A tryptophan, the only one in the target chain, lies amid hydrophobic side chains and lysines at the binding site on holo-[acyl-carrier-protein] synthase from Candidatus Omnitrophota. Every structure and effect described here was predicted, and none was measured.

Target sequence: MNNILGIGIDALSIPRFSAAVEKNSKKFFKKIFTAEEIEHGKTKKIISTHMAGKFAGKEAVKKALPEGALIGLKWRDIEILNNKDGKPYVILHGRARKLKEKYKVSEIFISISHTDDTAIANAVVIGG

Starting binder, an 80-residue minibinder: SIKKYIWRANRLIDLLEDDEEFEEELNILKKFFELLARIRSSGGKMSEEDEKLFEKLKKEFEDIVKKLKKSGQIDFFLDR

Predicted structure:
């Protein structure tokens, strides 16, 4: 039987996210996002809104994972892509994938929404 | 609190990892993170030596944060 291991939520200002990325140069952007996430964002009408939503999603997932999983956990290890319906889903890489096995994570569900200036994401981690 | 420092240290390590410019900062951050993790896993118990080391590394951590805040908007990434 699988149980909820954790729930995470993150909300952020899209303008502040955009300013922080520009202020700290593009190298931080590449530390946060995978090449696939960046390429998908380029197809969006407003790339900053899309990428802010994914950043909130990564933070929500980190908050939903067991606290011991934070050691060595990188933003890029939590990849968020979209299926044909536009629904986000999570792919774990590197250390995050190994921690999925260690903590017996079976599923990670996320939801991402936004207004004109705020992105919010929720994550639920299932396992046990 | 210990939990807030664990999150802040982890995020800062991720931002600076693999950048030779910040090699010394990363060494301090990783030492602080390891101490924080050890304290948390022991239920928050600290020996007198752990308390001294915590205060030393906490100060060094805060100095790193202050320096980096002057150069950019790391607050957005760090204080989540």
């Amino acid at each position: 039987m699988n149980n909820i291991l954790g729930i995470g939520i993150d909300a952020l200002s899209i303008p502040r996210f955009s300013a922080a990325v520009e202020k700290n140069s593009k190298k931080f952007f590449k530390k946060i996002f995978t090449a696939e996430e960046i390429e998908h964002g380029k197809t969006k009408k407003i790339i900053s809104t899309h990428m802010a939503g994914k950043f909130a999603g990564k933070e929500a997932v980190k908050k939903a994972l067991p606290e011991g999983a934070l050691i060595g956990l990188k933003w890029r290890d939590i990849e968020i892509l979209n299926n044909k319906d536009g629904k986000p889903y999570v792919i774990l890489h590197g250390r995050a994938r190994k921690l999925k096995e260690k903590y017996k994570v079976s599923e990670i569900f996320i939801s991402i929404s936004h207004t004109d200036d705020t992105a919010i994401a929720n994550a639920v981690v299932i396992g046990g | 609190s210990i939990k807030k420092y664990i999150w802040r240290a982890n995020r800062l390590i991720d931002l600076l990892e693999d950048d030779e410019e910040f090699e010394e900062e990363l060494n301090i951050l990783k030492k602080f993170f390891e101490l924080l993790a050890r304290i948390r896993s022991s239920g928050g118990k600290m020996s007198e030596e752990d308390e001294k080391l915590f205060e030393k590394l906490k100060k060094e951590f805060e100095d790193i944060v202050k320096k980096l805040k002057k150069s950019g908007q790391i607050d957005f990434f760090l204080d989540r």

The binder met the target through helices 1, 2 and 4 and nearby loops. Each round was compared with the reference, the best design up to that point. Target residues are always labelled as such; all others belong to the binder.

## Round 1: D14F/D19Y/R80Y

D14, in helix 1, lay against target K74 and W75 and hydrogen-bonded to the latter's backbone. Loop residue D19 paired with target K27, while the terminal R80 contacted target D10, A11 and E59. The predicted effect was negative. No reliable pose emerged, perhaps because aromatic rings had displaced three polar contacts at once.

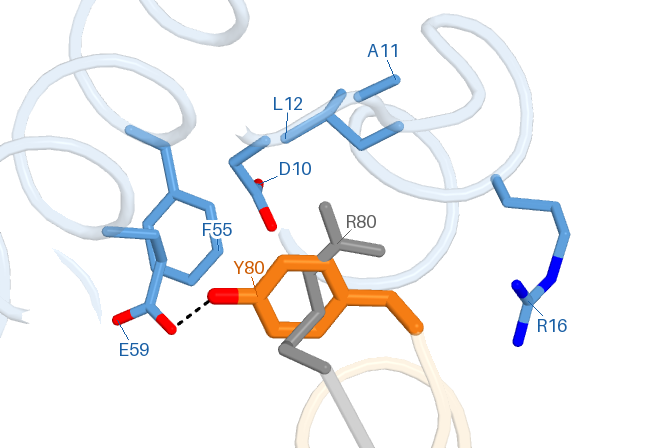
R80Y near target D10, A11 and E59, with the old side chain gray, the new one orange and target residues blue. In every panel, a dashed line is a polar contact in that particular model; the text follows the consensus of the predictions, so the two can differ.

## Round 2: F77N

F77, in helix 4, nestled among target A20, F28, I32 and F55. Asparagine was predicted to impair binding, and the model could not place the variant confidently. A small amide probably cannot fill this hydrophobic patch.

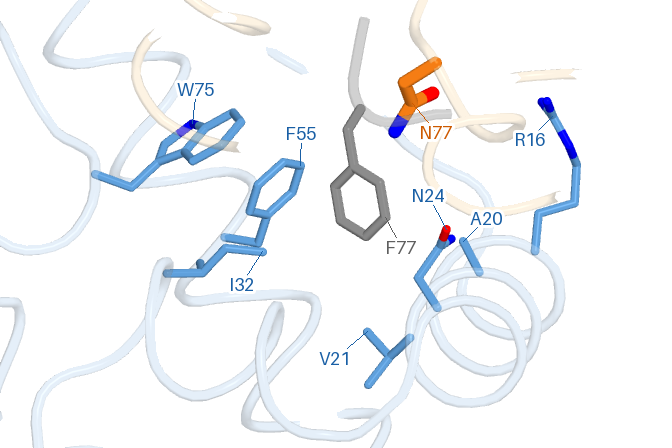
F77N laid onto the earlier pose, near target A20, I32, F55 and W75.

## Round 3: D14N

D14 touched target K74 and W75, including the tryptophan's backbone. The calculation favored asparagine, and this design became the reference. The contacts were unchanged and so do not explain the gain, although a neutral amide, able to donate and accept hydrogen bonds, may suit a backbone partner better.

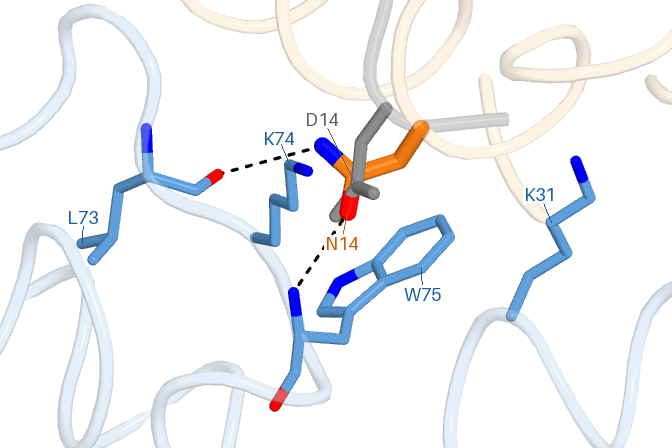
D14N beside target L73, K74 and W75.

## Round 4: N10D/E17M

N10, in helix 1, hydrogen-bonded to target K62 and the backbone of target L70 and L73. Loop residue E17 formed a salt bridge with target K74 and a backbone hydrogen bond with target K31. Predicted affinity was higher, and both replacements were kept.

D10 now formed a salt bridge with target K62, while M17 lay against target K74 without a charge pair. Elsewhere, R40 lost its salt bridge to target E67. The new pairing at position 10 may have helped, but neither replacement was tested alone.

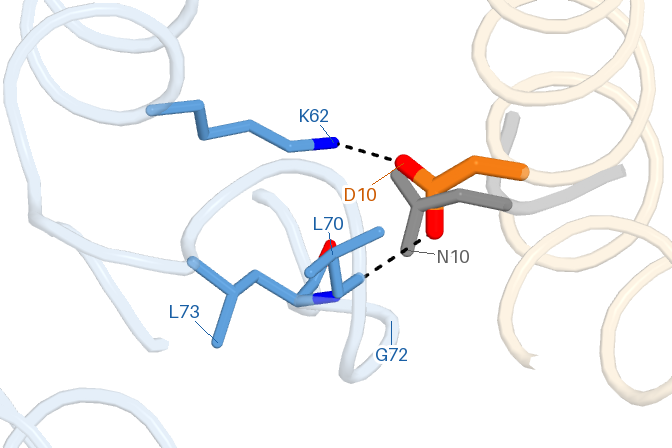
N10D near target K62, L70 and L73.

## Round 5: D19I/F76R/R80Q

D19 paired with target K27, and R80 with target D10 and E59. F76, in helix 4, sat among target L12, R16, F17, A20 and F55. The variant was far less likely to bind, by the model, and had no dependable pose. Besides removing salt bridges, the replacements put a positive charge into a largely hydrophobic pocket beside target R16, a probable liability.

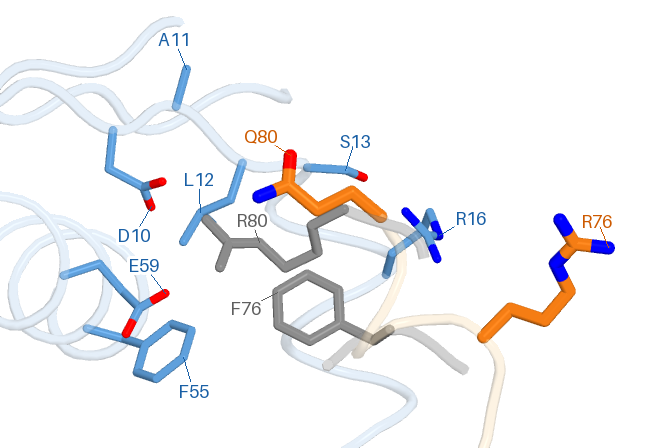
F76R/R80Q laid onto the earlier pose, near target D10, R16, F55 and E59.

## Round 6: R80Q

R80 bridged two acids, target D10 and E59. The calculation disfavored this single replacement. Q80 only grazed target D10, A11, L12 and F55, suggesting that a shorter, neutral side chain could not substitute fully for the charge pairs.

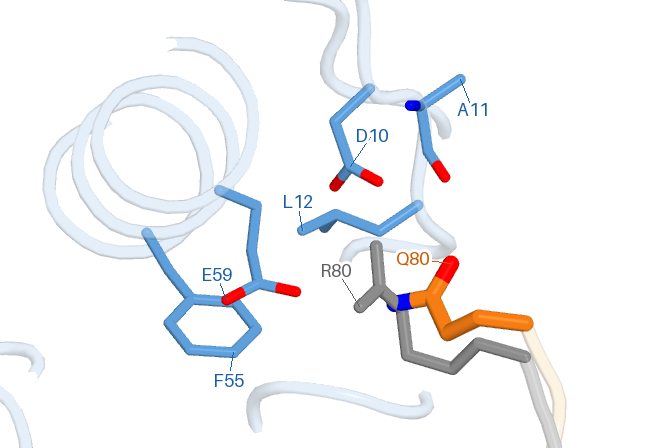
R80Q near target D10, F55 and E59.

## Round 7: F33Y

F33, in helix 2, rested on target L70, I71 and G72. Predicted affinity was lower with tyrosine. Y33 no longer reached target G72, and several other contacts lapsed, including the hydrogen bond from D10 to the backbone of target L73. The added hydroxyl may have fitted poorly on this nonpolar surface.

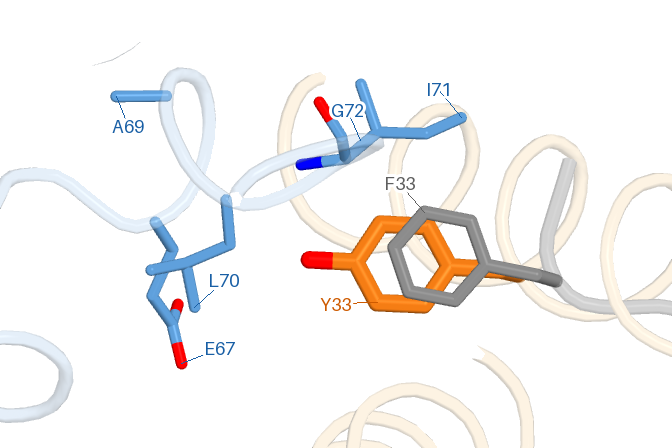
F33Y beside target L70, I71 and G72.

## Round 8: N14E/F76L/R80Y

N14 hydrogen-bonded to the backbone of target L73 and W75, F76 occupied the pocket by target F17 and F55, and R80 paired with target D10 and E59. The predicted effect was strongly negative. No trustworthy pose was found; three interface positions had been disturbed together, so their shares could not be separated.

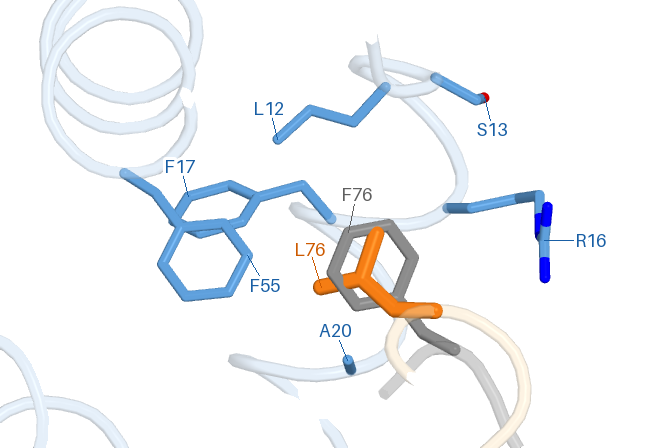
F76L among target L12, R16, F17, A20 and F55.

## Round 9: D10M/N14Y/Q73L

D10 paired with target K62, and both it and N14 bonded to the target backbone around L73. Loop residue Q73 only brushed target A20, N24 and F28. These replacements were predicted to impair binding severely, and the pose was uncertain. Larger, more hydrophobic side chains probably could not reproduce the short polar contacts of helix 1.

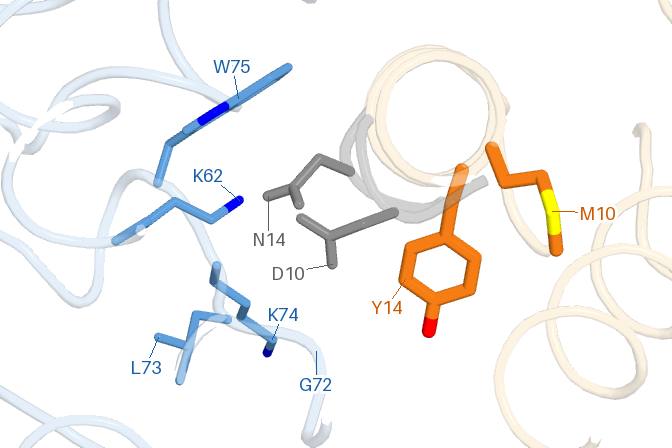
D10M/N14Y laid onto the earlier pose, near target K62, L73 and W75.

## Round 10: D10N/F22L/Q73Y

D10 held target K62 and the backbone of target L73. Loop residue F22 lightly touched target K27, and Q73 skimmed target A20, N24 and F28. By the model, the variant was less likely to bind.

N10 hydrogen-bonded to target K62 and the backbone of target L70, L22 made no lasting contact, and Y73 settled against target N24 and F28. Losing the charge pair at position 10 may have outweighed the new packing, consistent with round 4.

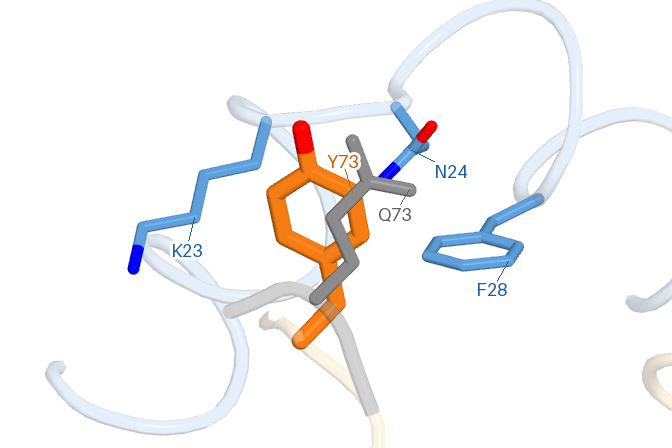
Q73Y near target K23, N24 and F28.

## Round 11: L16Y/M17D/D18G

At the end of helix 1, L16 scarcely reached target K31. M17 lay against target K74 and made a backbone hydrogen bond with target K31, while D18 had no stable partner. The predicted effect was positive, and all three replacements entered the reference.

Y16 packed against target F28, D17 restored a salt bridge to target K74, and G18 remained out of contact. D79 also gained a salt bridge to target R16. Aromatic packing and charge pairing could both have contributed.

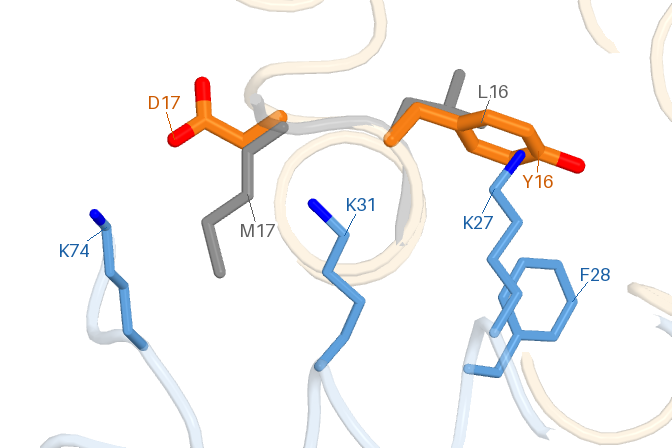
L16Y/M17D near target F28, K31 and K74.

## Round 12: Y16L/D17N/F33P

Y16 touched target F28, D17 paired with target K74, and F33 covered target L70, I71 and G72. The calculation strongly disfavored the variant. L16 only grazed target K31, N17 kept its backbone hydrogen bond but no salt bridge, and P33 lost steady contact. Proline may also have distorted helix 2.

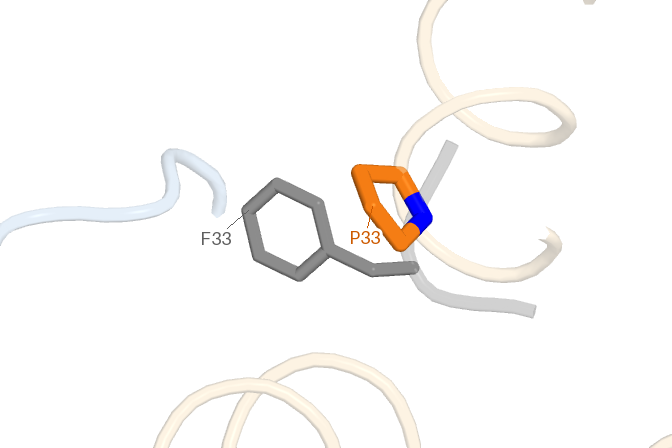
F33P, with the old binder laid onto the new pose and no target residue close enough to be drawn.

## Round 13: F22Y/R40A/I74V

F22 had no steady partner, R40 in helix 2 leaned on target L70, and loop residue I74 touched target F28. The replacements were predicted to improve binding and were carried forward.

Y22 stayed out of contact, A40 met target E67, and V74 still touched target F28. I6 and W7 gained packing while other contacts were lost, and D10 came near the like-charged target E59. These mixed changes offered no clear explanation.

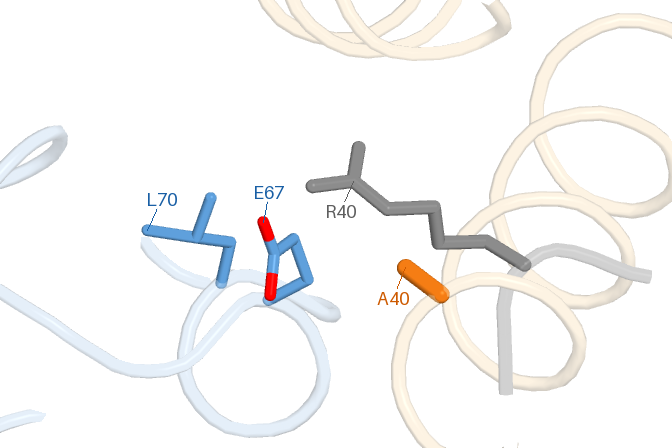
R40A near target E67 and L70.

## Round 14: W7F/K69R/R80Q

W7, in helix 1, lay across target K62, K63 and L70, and K69, in helix 3, had no regular partner. R80 paired with target D10 and E59 but sat near the positive target K63. Predicted affinity was essentially unchanged, and the reference stood.

F7 kept the same partners, R69 found none, and Q80 hydrogen-bonded to target D10. That bond, or the other replacements, may have offset the cost seen in round 6.

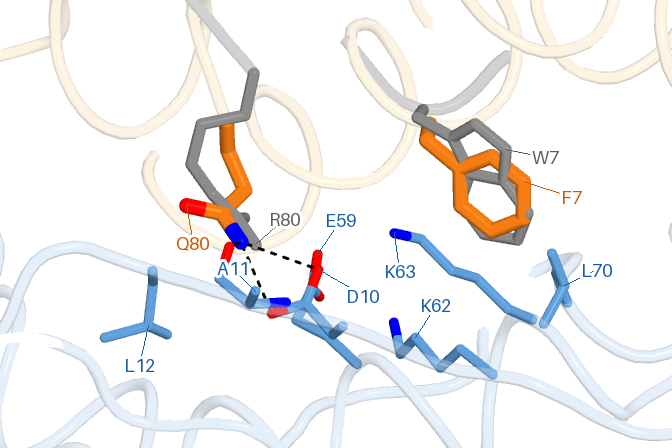
W7F/R80Q near target D10, E59, K62, K63 and L70.

## Round 15: Y16R/D19E/R80L

Y16 rested on target F28, D19 paired with target K27, and R80 with target D10 and E59. Predicted affinity was much lower, and no convincing pose resulted. Leucine cannot pair with acids, and arginine at position 16 may have been repelled by nearby target lysines.

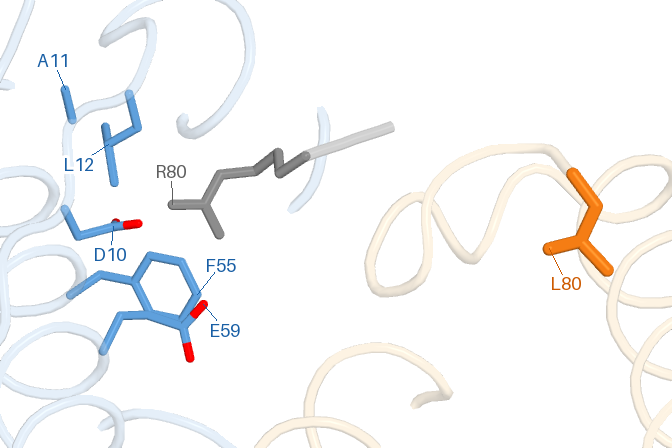
R80L laid onto the earlier pose, near target D10, F55 and E59.

## Round 16: R11K/F77Y/R80Q

R11, in helix 1, paired with target E59 and lay against target W75. F77 contacted target F28, I32, F55 and W75, and R80 bridged target D10 and E59. The model rated the variant less likely to bind.

K11 retained both partners, but Y77 lost target W75 and Q80 made only glancing contacts. The losses at positions 77 and 80 were the likelier causes.

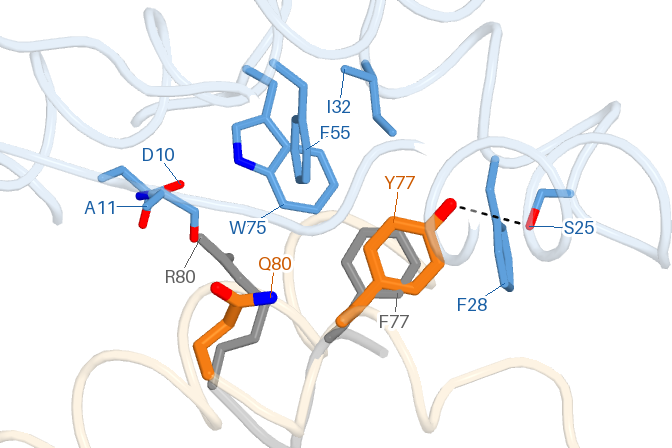
F77Y/R80Q near target D10, F28, I32, F55 and W75.

## Round 17: W7F/F33L/Q73E

W7 lay on target K62, K63 and L70, and F33 on target L70 and I71. Q73 touched target F28 and hydrogen-bonded to the backbone of target A20. The calculation favored the combination, which became the reference.

F7 kept its partners, and L33 retained only target I71. E73 still touched target F28, hydrogen-bonded to target N24 and took over the salt bridge to target K27 from D19. Its polar contacts plausibly helped, although no variant isolated them.

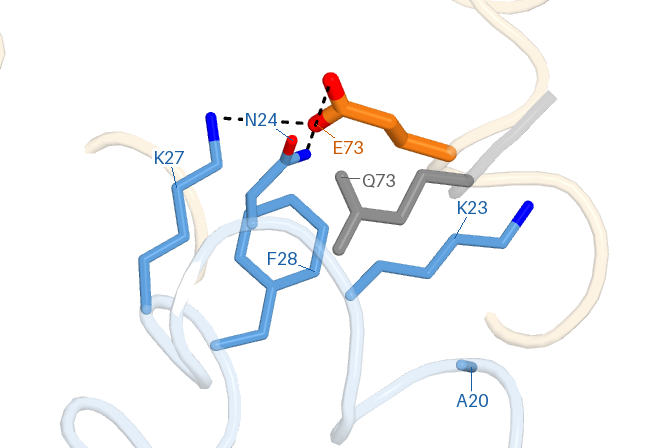
Q73E near target N24, K27 and F28.

## The final design

Round 17 gave the best design overall, far more likely to bind than the start, by the model, and with a confidently predicted interface. It carried W7F/N10D/D14N/L16Y/E17D/D18G/F22Y/F33L/R40A/Q73E/I74V.

Final sequence: SIKKYIFRADRLINLYDGDEEYEEELNILKKFLELLARIASSGGKMSEEDEKLFEKLKKEFEDIVKKLKKSGEVDFFLDR

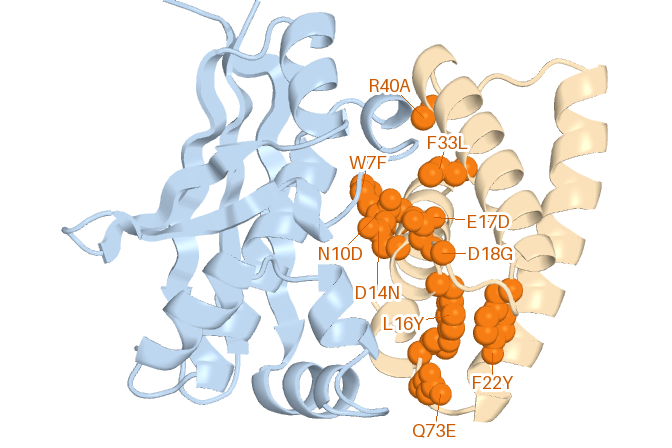
The final complex, with the target pale blue, the binder pale orange and side chains that differ from the start as orange spheres.

## What the predictions favor

The predictions favored phenylalanines at binder positions 76 and 77, filling the hydrophobic surface around target F55. Around target W75, they favored asparagine at 14 for backbone hydrogen bonds, with R11 and L15 against the ring. Tyrosine suited position 16 by target F28, while tryptophan or phenylalanine served at 7, and phenylalanine or leucine at 33.

The favored designs also matched the site's charges, with acids at 10, 17 and 73 facing target K62, K74 and K27, and arginines at 11 and 80 facing target E59 and, for R80, target D10.

The calculations argued against polar side chains at 76 and 77, bulky ones at 10 and 14, tyrosine or proline at 33, and, in most settings, a neutral residue at 80. Only the preferences at 14, 33, 77 and 80 had any support from single replacements; the rest were inferred from combined changes and modelled contacts.